The surface covered by the binder is made of strands and their neighboring loops, where aromatic and aliphatic side chains lie among charged groups and exposed backbone. It belongs to a copper amine oxidase-like domain-containing protein from Eubacteriales, and the sequence used here may be a single domain of that protein. The binder is a helical miniprotein of 63 residues. All structures and outcomes below are computed from a structural model and, however plausible, have not been checked by experiment.

Target sequence: MMKRYFKVLGLSLCIGLANTCVFAQEIQLVPTVAPVEKSEDLVSIHQINMDVAITRAEFIIAIINTTDTELIPIMDTHYAMPAMKKAEQLGLIDLKAYPIDTWSEIMPNEEKVEVLSKAMQNSHIDIGKVYTALSQILVEHVEVDGRLIDLKGLKISHNQGKVMLPIRAVAEAMGFKITWDADSYTCTLNNGSITSTVQVGFDSYHYSSVKAIGMSAPFSAGAAPRLIEGTLYVPVDYFSMFADSEVTNSTVSFTKK

Starting binder sequence: DEELLARIRRLLREIREDPGITPYDEEELREILELAERGKFKSAIKDLEAVAVVVRRRAARRA

Predicted starting complex, target first:
Amino acid sequence: MMKRYFKVLGLSLCIGLANTCVFAQEIQLVPTVAPVEKSEDLVSIHQINMDVAITRAEFIIAIINTTDTELIPIMDTHYAMPAMKKAEQLGLIDLKAYPIDTWSEIMPNEEKVEVLSKAMQNSHIDIGKVYTALSQILVEHVEVDGRLIDLKGLKISHNQGKVMLPIRAVAEAMGFKITWDADSYTCTLNNGSITSTVQVGFDSYHYSSVKAIGMSAPFSAGAAPRLIEGTLYVPVDYFSMFADSEVTNSTVSFTKK
Amino acid sequence: DEELLARIRRLLREIREDPGITPYDEEELREILELAERGKFKSAIKDLEAVAVVVRRRAARRA
């Protein structure tokens, strides 16, 4: 109850405060450059699926990741504090209008548009990189070899700036059989030629060939496997060991290697 | 429900006192507690048990 009502009230307050300040300045800046022309000449926000649910923290992290800022989480505060502070420094947000207890709530579309407008006006931000980054993470669908995957009501999520996918539906579509070990919190994928084991909370991924002696070097995908209500989520980049990927029209499309 | 809430409180204390905890784990705890607020106590417990294992393993790797 309170989090839902706070989200609605927080949206109204953020829009009101931001619109008041930005409205006064934007009237003075009204428009030597038509937004429509820039939209058509660059990756425009109209090509970004603004209806994808994402938290304020993860939306801001995605933008700040296009800069050379290293985000190191600080103990005893929200994990996104470094990103949110950098965003304020860049003029993208006002932390007085963005209380810390709202950072993990779903960001209203009006706030996304406001932040992107401010990013477009900041000469230290590469807006083309921002649009590219957002188009890569604001996704709702998964395809494997041209077939849309039924996620069975599960949603794609975001963690630490990464797109997180339910592992079972995607891996099974790639031809893997999945086994879960509840004692060790590990998931093993096996397709008859390759095995791979993922461990909840451990951002280190590899595979082993069943037929040849050898193991891939472990790599970080930027987020650990995460268990949410009995569903194991992994970052999209985990699947790079088994498939090439492309993101278009809010869809991650995998092609098996 | 009283027994399940007591178990949730024990798990939270165990996780928060573990030296392996990170700010990402704290955020995960907030999300899990939303399940408990919605009455999904057993789901919250399963997710908390996973976090407890993760933070303990991280602390052991540092030792």

At the outset, the binder meets the target mainly through its second and third helices. On helix 2, P23, Y24 and E27 gather around target Y79, while E28 and E31 form salt bridges with target R226. On helix 3, D47 hydrogen-bonds to the backbone of target E229, A50 and V53 rest against target Y185, and V54 covers target V200 and G201. Each round alters the best binder found so far, called the working design, and is judged against it.

Round 1 combines E26R on helix 2 with S43A and E49K on helix 3, and comes out ahead in the prediction. Binder S43 has no lasting contact, whereas A43 sits against target E229. R26 just reaches target D76, placing a positive charge near an acidic group, and position 49 grazes target Y185 both before and after. Elsewhere, binder E27 gains contact with target H78, and binder K46 settles against target G230 and hydrogen-bonds to its backbone. A closer fit and better charge matching may both help, but no change can be credited separately. All three are carried forward.

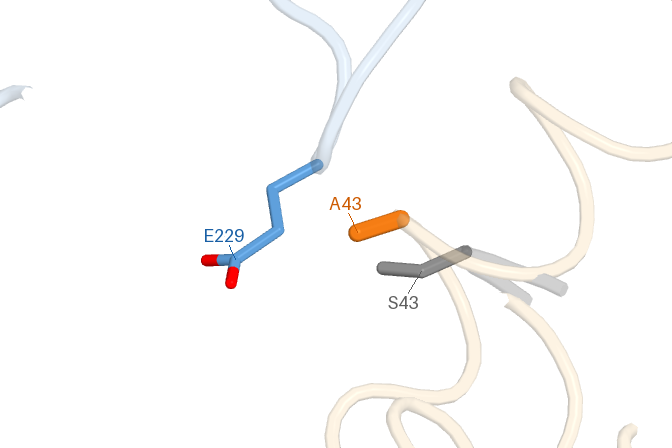
Binder change S43A beside target E229, with the old side chain in gray, the new one in orange and the target in blue. Here and below, any dashes link polar atoms that lie close in one sampled model; the text counts only contacts that most of the models share.

Round 2 introduces P23G and Y24E near the start of helix 2, and is predicted to bind far worse. In the working design, P23 lies against target M75 and Y79, and Y24 against target P73, Y79 and Q160. The variant cannot be placed reliably, so its contacts are unknown. Plausibly, trading two rings for a flexible glycine and a charged glutamate removes both rigidity and nonpolar surface.

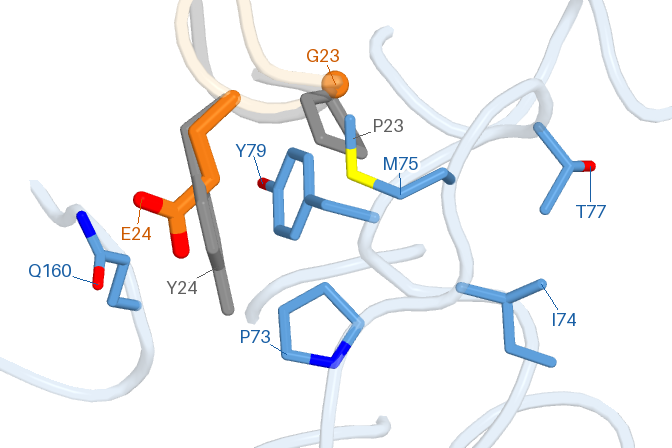
Binder changes P23G and Y24E, laid onto the earlier design's pose, with target P73, M75, Y79 and Q160.

In round 3, Y24L and K46R give a variant that is far inferior by the score. L24 keeps target Y79 and Q160 but no longer reaches P73. On helix 3, R46 still lies against target G230, but its hydrogen bond moves to the backbone of target E229. Binder D47 loses its bond to the G230 backbone, and both D47 and A50 lose contact with target L227. New hydrogen bonds to target Y185 and Q199 do not compensate. The bulkier arginine may unseat this part of helix 3, although this round alone cannot separate the two changes.

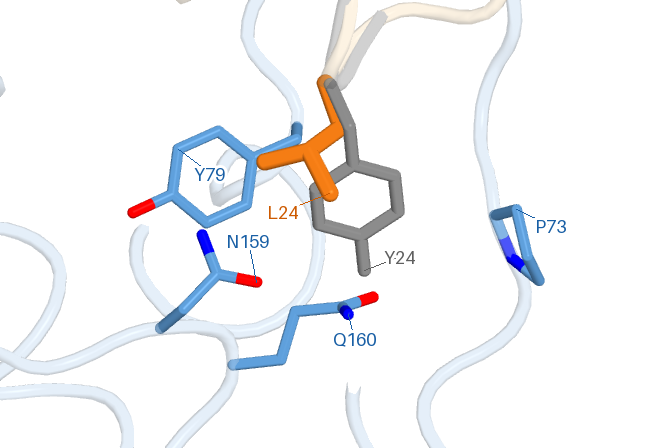
Binder change Y24L among target P73, Y79, N159 and Q160.

Round 4 pairs E27Q with A50V and is predicted to destabilize the complex greatly. Binder E27 ordinarily lies along target H78 and Y79 and hydrogen-bonds to S104, while binder A50 fits against target Y185 and L227. The model finds no dependable arrangement for the variant. A neutral amide may be a poorer partner for the serine, or a branched valine may crowd a space suited to a methyl group.

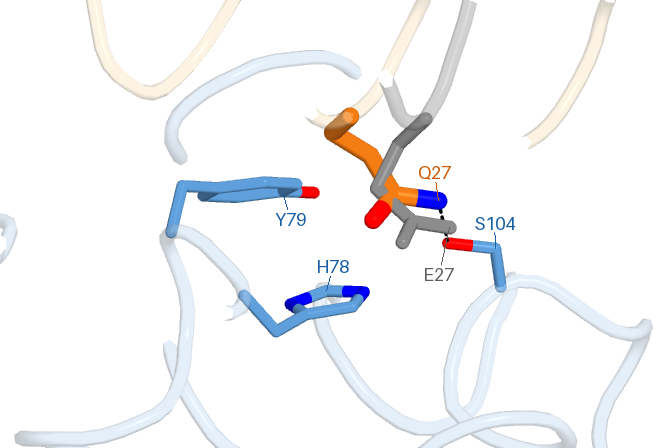
Binder change E27Q with target H78, Y79 and S104.

With P23F and R38T, at opposite ends of helix 2, round 5 comes out far behind in the prediction. These changes remove the proline that rests on target M75 and Y79 and the arginine that forms a salt bridge with target E229. The resulting pose is too uncertain to interpret. Phenylalanine is nonpolar but lacks proline's compact shape and backbone restraint, and threonine cannot supply the charge, so either could be responsible.

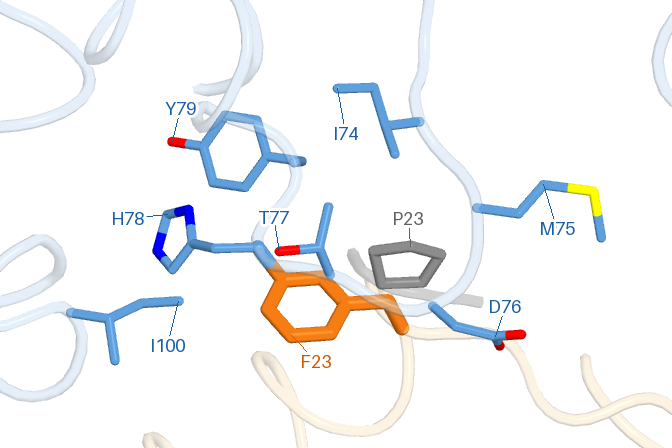
Binder change P23F beside the target stretch from I74 to Y79 and target I100.

Round 6 makes the single change V53F on helix 3, which is predicted to bind better. The valine touches only target Y185, whereas the phenylalanine keeps that contact and extends to target Q199. Binder R57 loses its hydrogen bond to the backbone of target S184, yet the balance is favorable. Here the gain belongs to one change, probably because a broad ring covers more of the strand surface than a short branched side chain. F53 joins the working design.

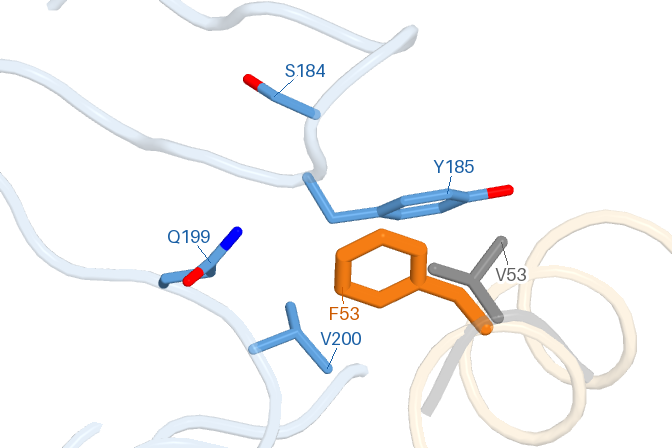
Binder change V53F with target S184, Y185, Q199 and V200.

Round 7 tries E27W and F53Y, and the result is far inferior by the score. No trustworthy pose emerges to show what becomes of the contacts of F53 with target Y185 and Q199. Tyrosine adds only a hydroxyl there, whereas tryptophan puts a large ring where binder E27 fits against target H78 and Y79 and bonds to S104. On chemical grounds, E27W is the likelier cause.

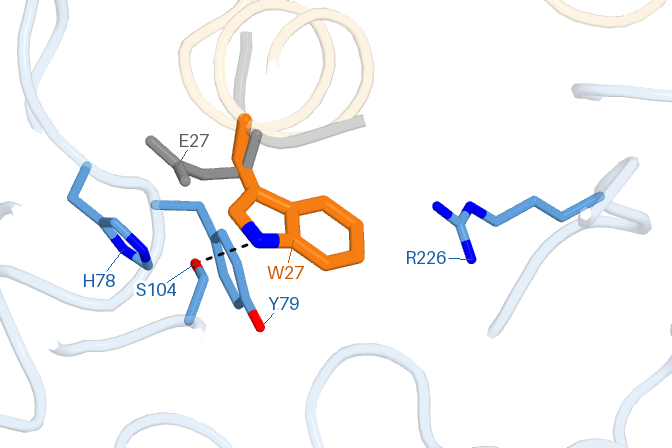
Binder change E27W with target H78, Y79, S104 and R226.

In round 8, I21F, in the loop before helix 2, is predicted to destabilize the complex severely. The isoleucine only brushes target M75, and the phenylalanine makes no persistent contact. The binder shifts, separating its P23 from target Y79 and its K46 from target L227, while F53 picks up target S184. A residue at the margin can evidently matter, perhaps by shaping the loop that positions the next helix.

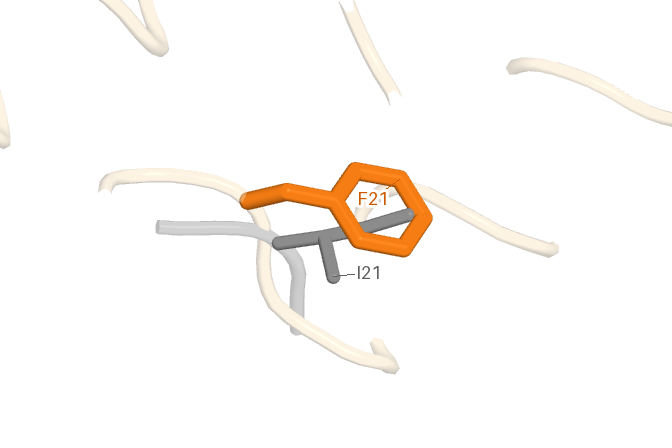
Binder change I21F, with no target residue near enough to be drawn.

Round 9, with Y24H and F53Y, is predicted to bind much worse. H24 retains target Y79 and Q160 but gives up P73. Y53 stays against target Y185, adds S184 and hydrogen-bonds to Q199. These contacts do not readily explain so large a setback. One possibility is that the more polar histidine is poorly suited to lying against the ring of target Y79.

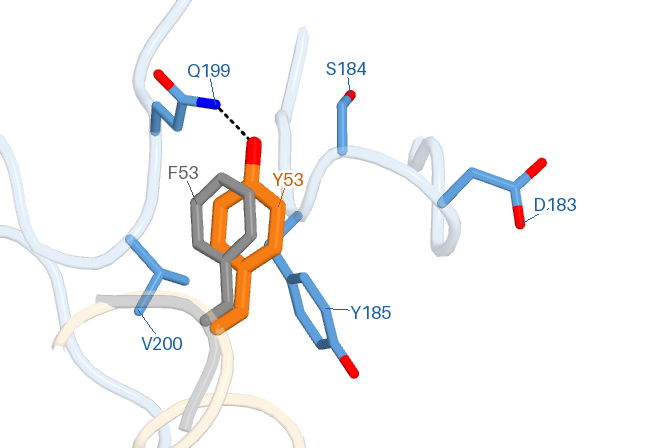
Binder change F53Y with target D183, S184, Y185, Q199 and V200.

Round 10 places Y24K and R30H on helix 2 and comes out behind in the prediction. K24 holds on to target Y79 but loses P73 and Q160, and it brings a positive charge close to target R226. H30 lacks the arginine's hydrogen bond to the backbone of target D101, and binder K46 parts from target L227. Charge repulsion and the lost contacts could each contribute.

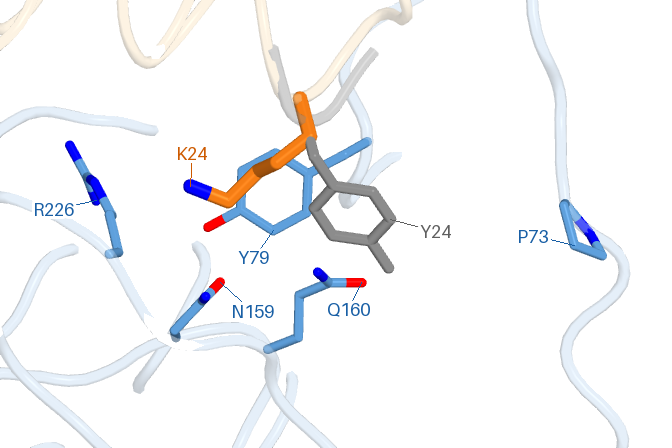
Binder change Y24K with target P73, Y79, N159, Q160 and R226.

In round 11, A43N and F53Y leave the design about level by the score. N43 remains against target E229 and adds a hydrogen bond to its backbone. Y53 again touches target S184 and Y185 and bonds to Q199, and binder R26 gains a bond to the backbone of target M75. The new hydrogen bonds may only repay the cost of removing polar groups from water. The result suggests that Y53 is tolerated, pointing to E27W and H24 as the likelier liabilities in rounds 7 and 9. Neither change is kept.

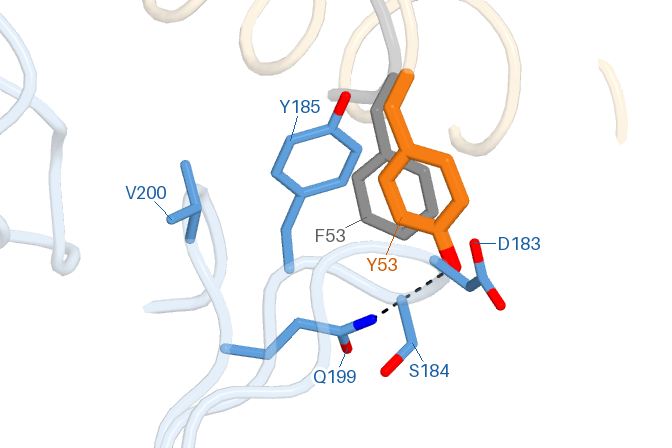
Binder change F53Y, shown against target S184, Y185 and Q199 and their neighbors.

Round 12 puts R30G and E31P in the middle of helix 2 and is predicted to bind far worse. The hydrogen bond from R30 to the backbone of target D101 disappears, as does the salt bridge from E31 to target R226. The binder moves, and on helix 3 both K46 and D47 lose target L227, with K46 also losing its bond to target G230. Added contacts with target M75 and S184 do not offset this. Adjacent glycine and proline tend to break a helix, which could explain why the effects spread so far.

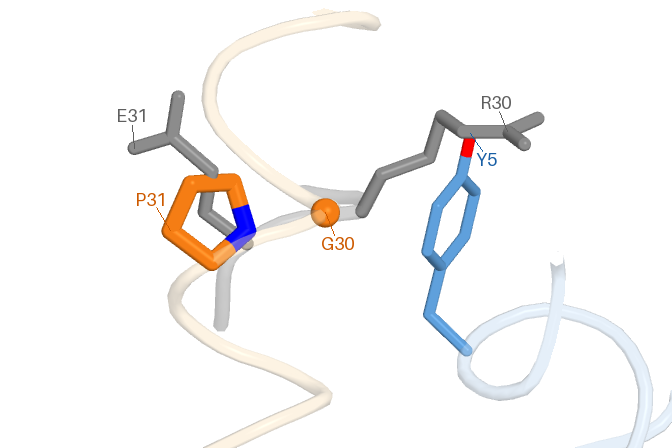
Binder changes R30G and E31P, with the old binder laid onto the new pose and target Y5 drawn.

Round 13 combines I15V on helix 1 with Y24L, and is predicted to stabilize the complex. Position 15 has no sustained contact with the target in either form. L24 again touches target Y79 and Q160 without reaching P73, and binder R26 gains a hydrogen bond to the backbone of target M75. Leucine may let helix 2 settle more closely, or valine may adjust the binder's internal packing. Since leucine is acceptable here, K46R becomes the likelier source of the loss in round 3, although the surrounding sequence differs. Both changes enter the working design.

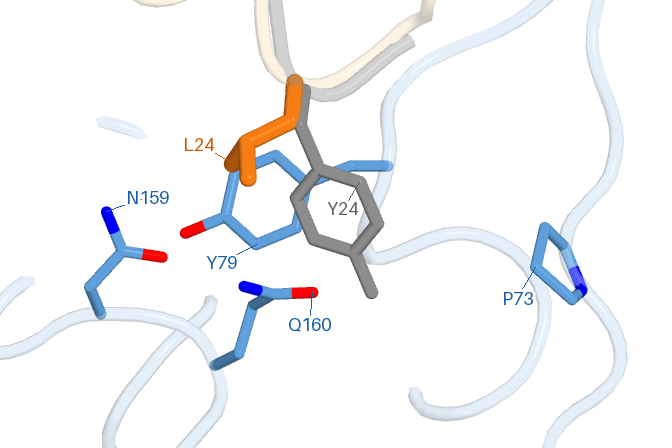
Binder change Y24L next to target P73, Y79, N159 and Q160.

Round 14 brings together E27A, L35R and K46L, and comes out far behind in the prediction. A27 still touches target H78 and Y79 but cannot hydrogen-bond to S104. L46 only skims target L227 and G230 and loses the lysine's bond to the G230 backbone. Contacts from binder E28 to target R226 and from binder D47 to target E229 also loosen. Meanwhile, R35 adds a salt bridge with target E229, and binder R26 exchanges its bond to target M75 for a salt bridge with target D76. These new charge pairs apparently cannot replace the lost hydrogen bonds and packing.

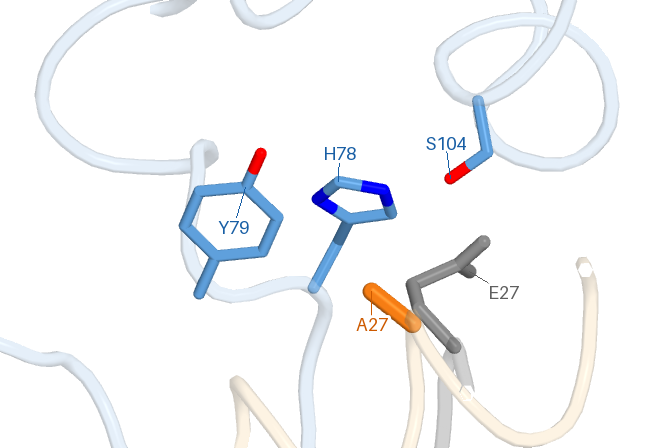
Binder change E27A with target H78, Y79 and S104.

Round 15 makes the change K49T on helix 3 and is predicted to bind about as well as the working design. The lysine scarcely meets target Y185, whereas the threonine hydrogen-bonds to it through both side chain and backbone. As in round 11, added hydrogen bonds bring no clear benefit, possibly because water serves these groups equally well. K49 is retained.

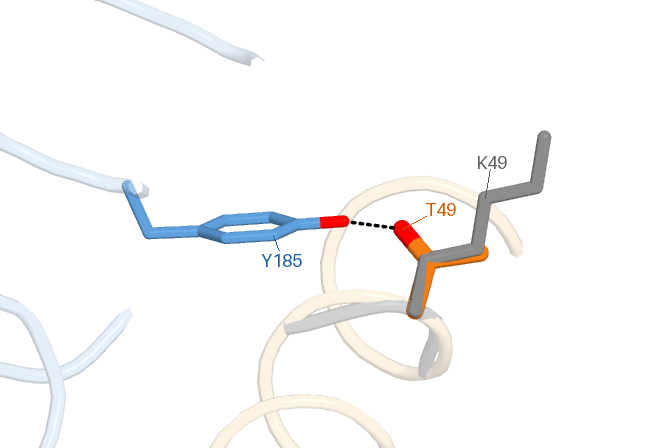
Binder change K49T beside target Y185.

The best design overall is the one from round 13. It carries I15V, Y24L, E26R, S43A, E49K and V53F, is far superior to the starting binder by the score, and has a confidently modelled interface.

Final binder sequence: DEELLARIRRLLREVREDPGITPLDREELREILELAERGKFKAAIKDLKAVAFVVRRRAARRA

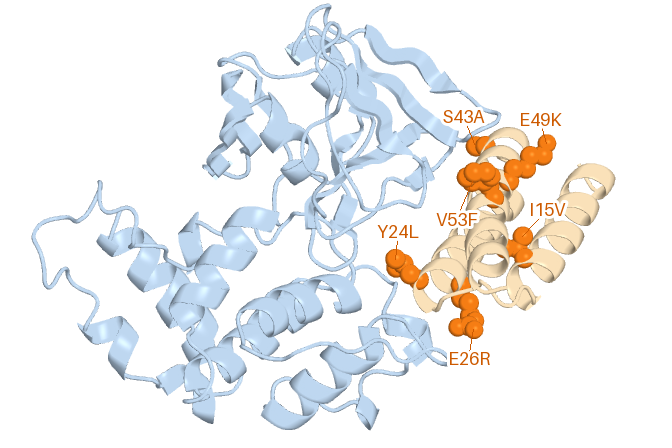
The whole final complex, with the target in pale blue, the binder in pale orange and the side chains that differ from the start as orange spheres.

On helix 2, the predictions favor a compact nonpolar patch against target M75, Y79 and Q160, supplied by binder P23 and by leucine or tyrosine at position 24. Contact with target P73 appears dispensable. Next to this patch they favor glutamate at binder position 27, which both lies along target H78 and Y79 and bonds to S104. Binder R26 reaches the backbone of target M75, and complementary charges pair binder E31 with target R226 and binder R38 with target E229.

On helix 3, they favor K46 and D47 bonded to the backbone of the target loop at E229 and G230, with alanine sufficient at binder position 43. A small side chain at binder position 50 and an aromatic ring at 53 suit the surface around target Y185, and the ring is the only gain traced to a single change.

The predictions disfavor phenylalanine at binder position 21, charged residues or histidine at 24, helix breakers within helix 2, and replacement of binder P23, E27 or K46, although all but the first rest on combined changes. Extra hydrogen bonds and salt bridges do not reliably improve predicted binding, and are best sought only where the existing packing and backbone contacts stay intact.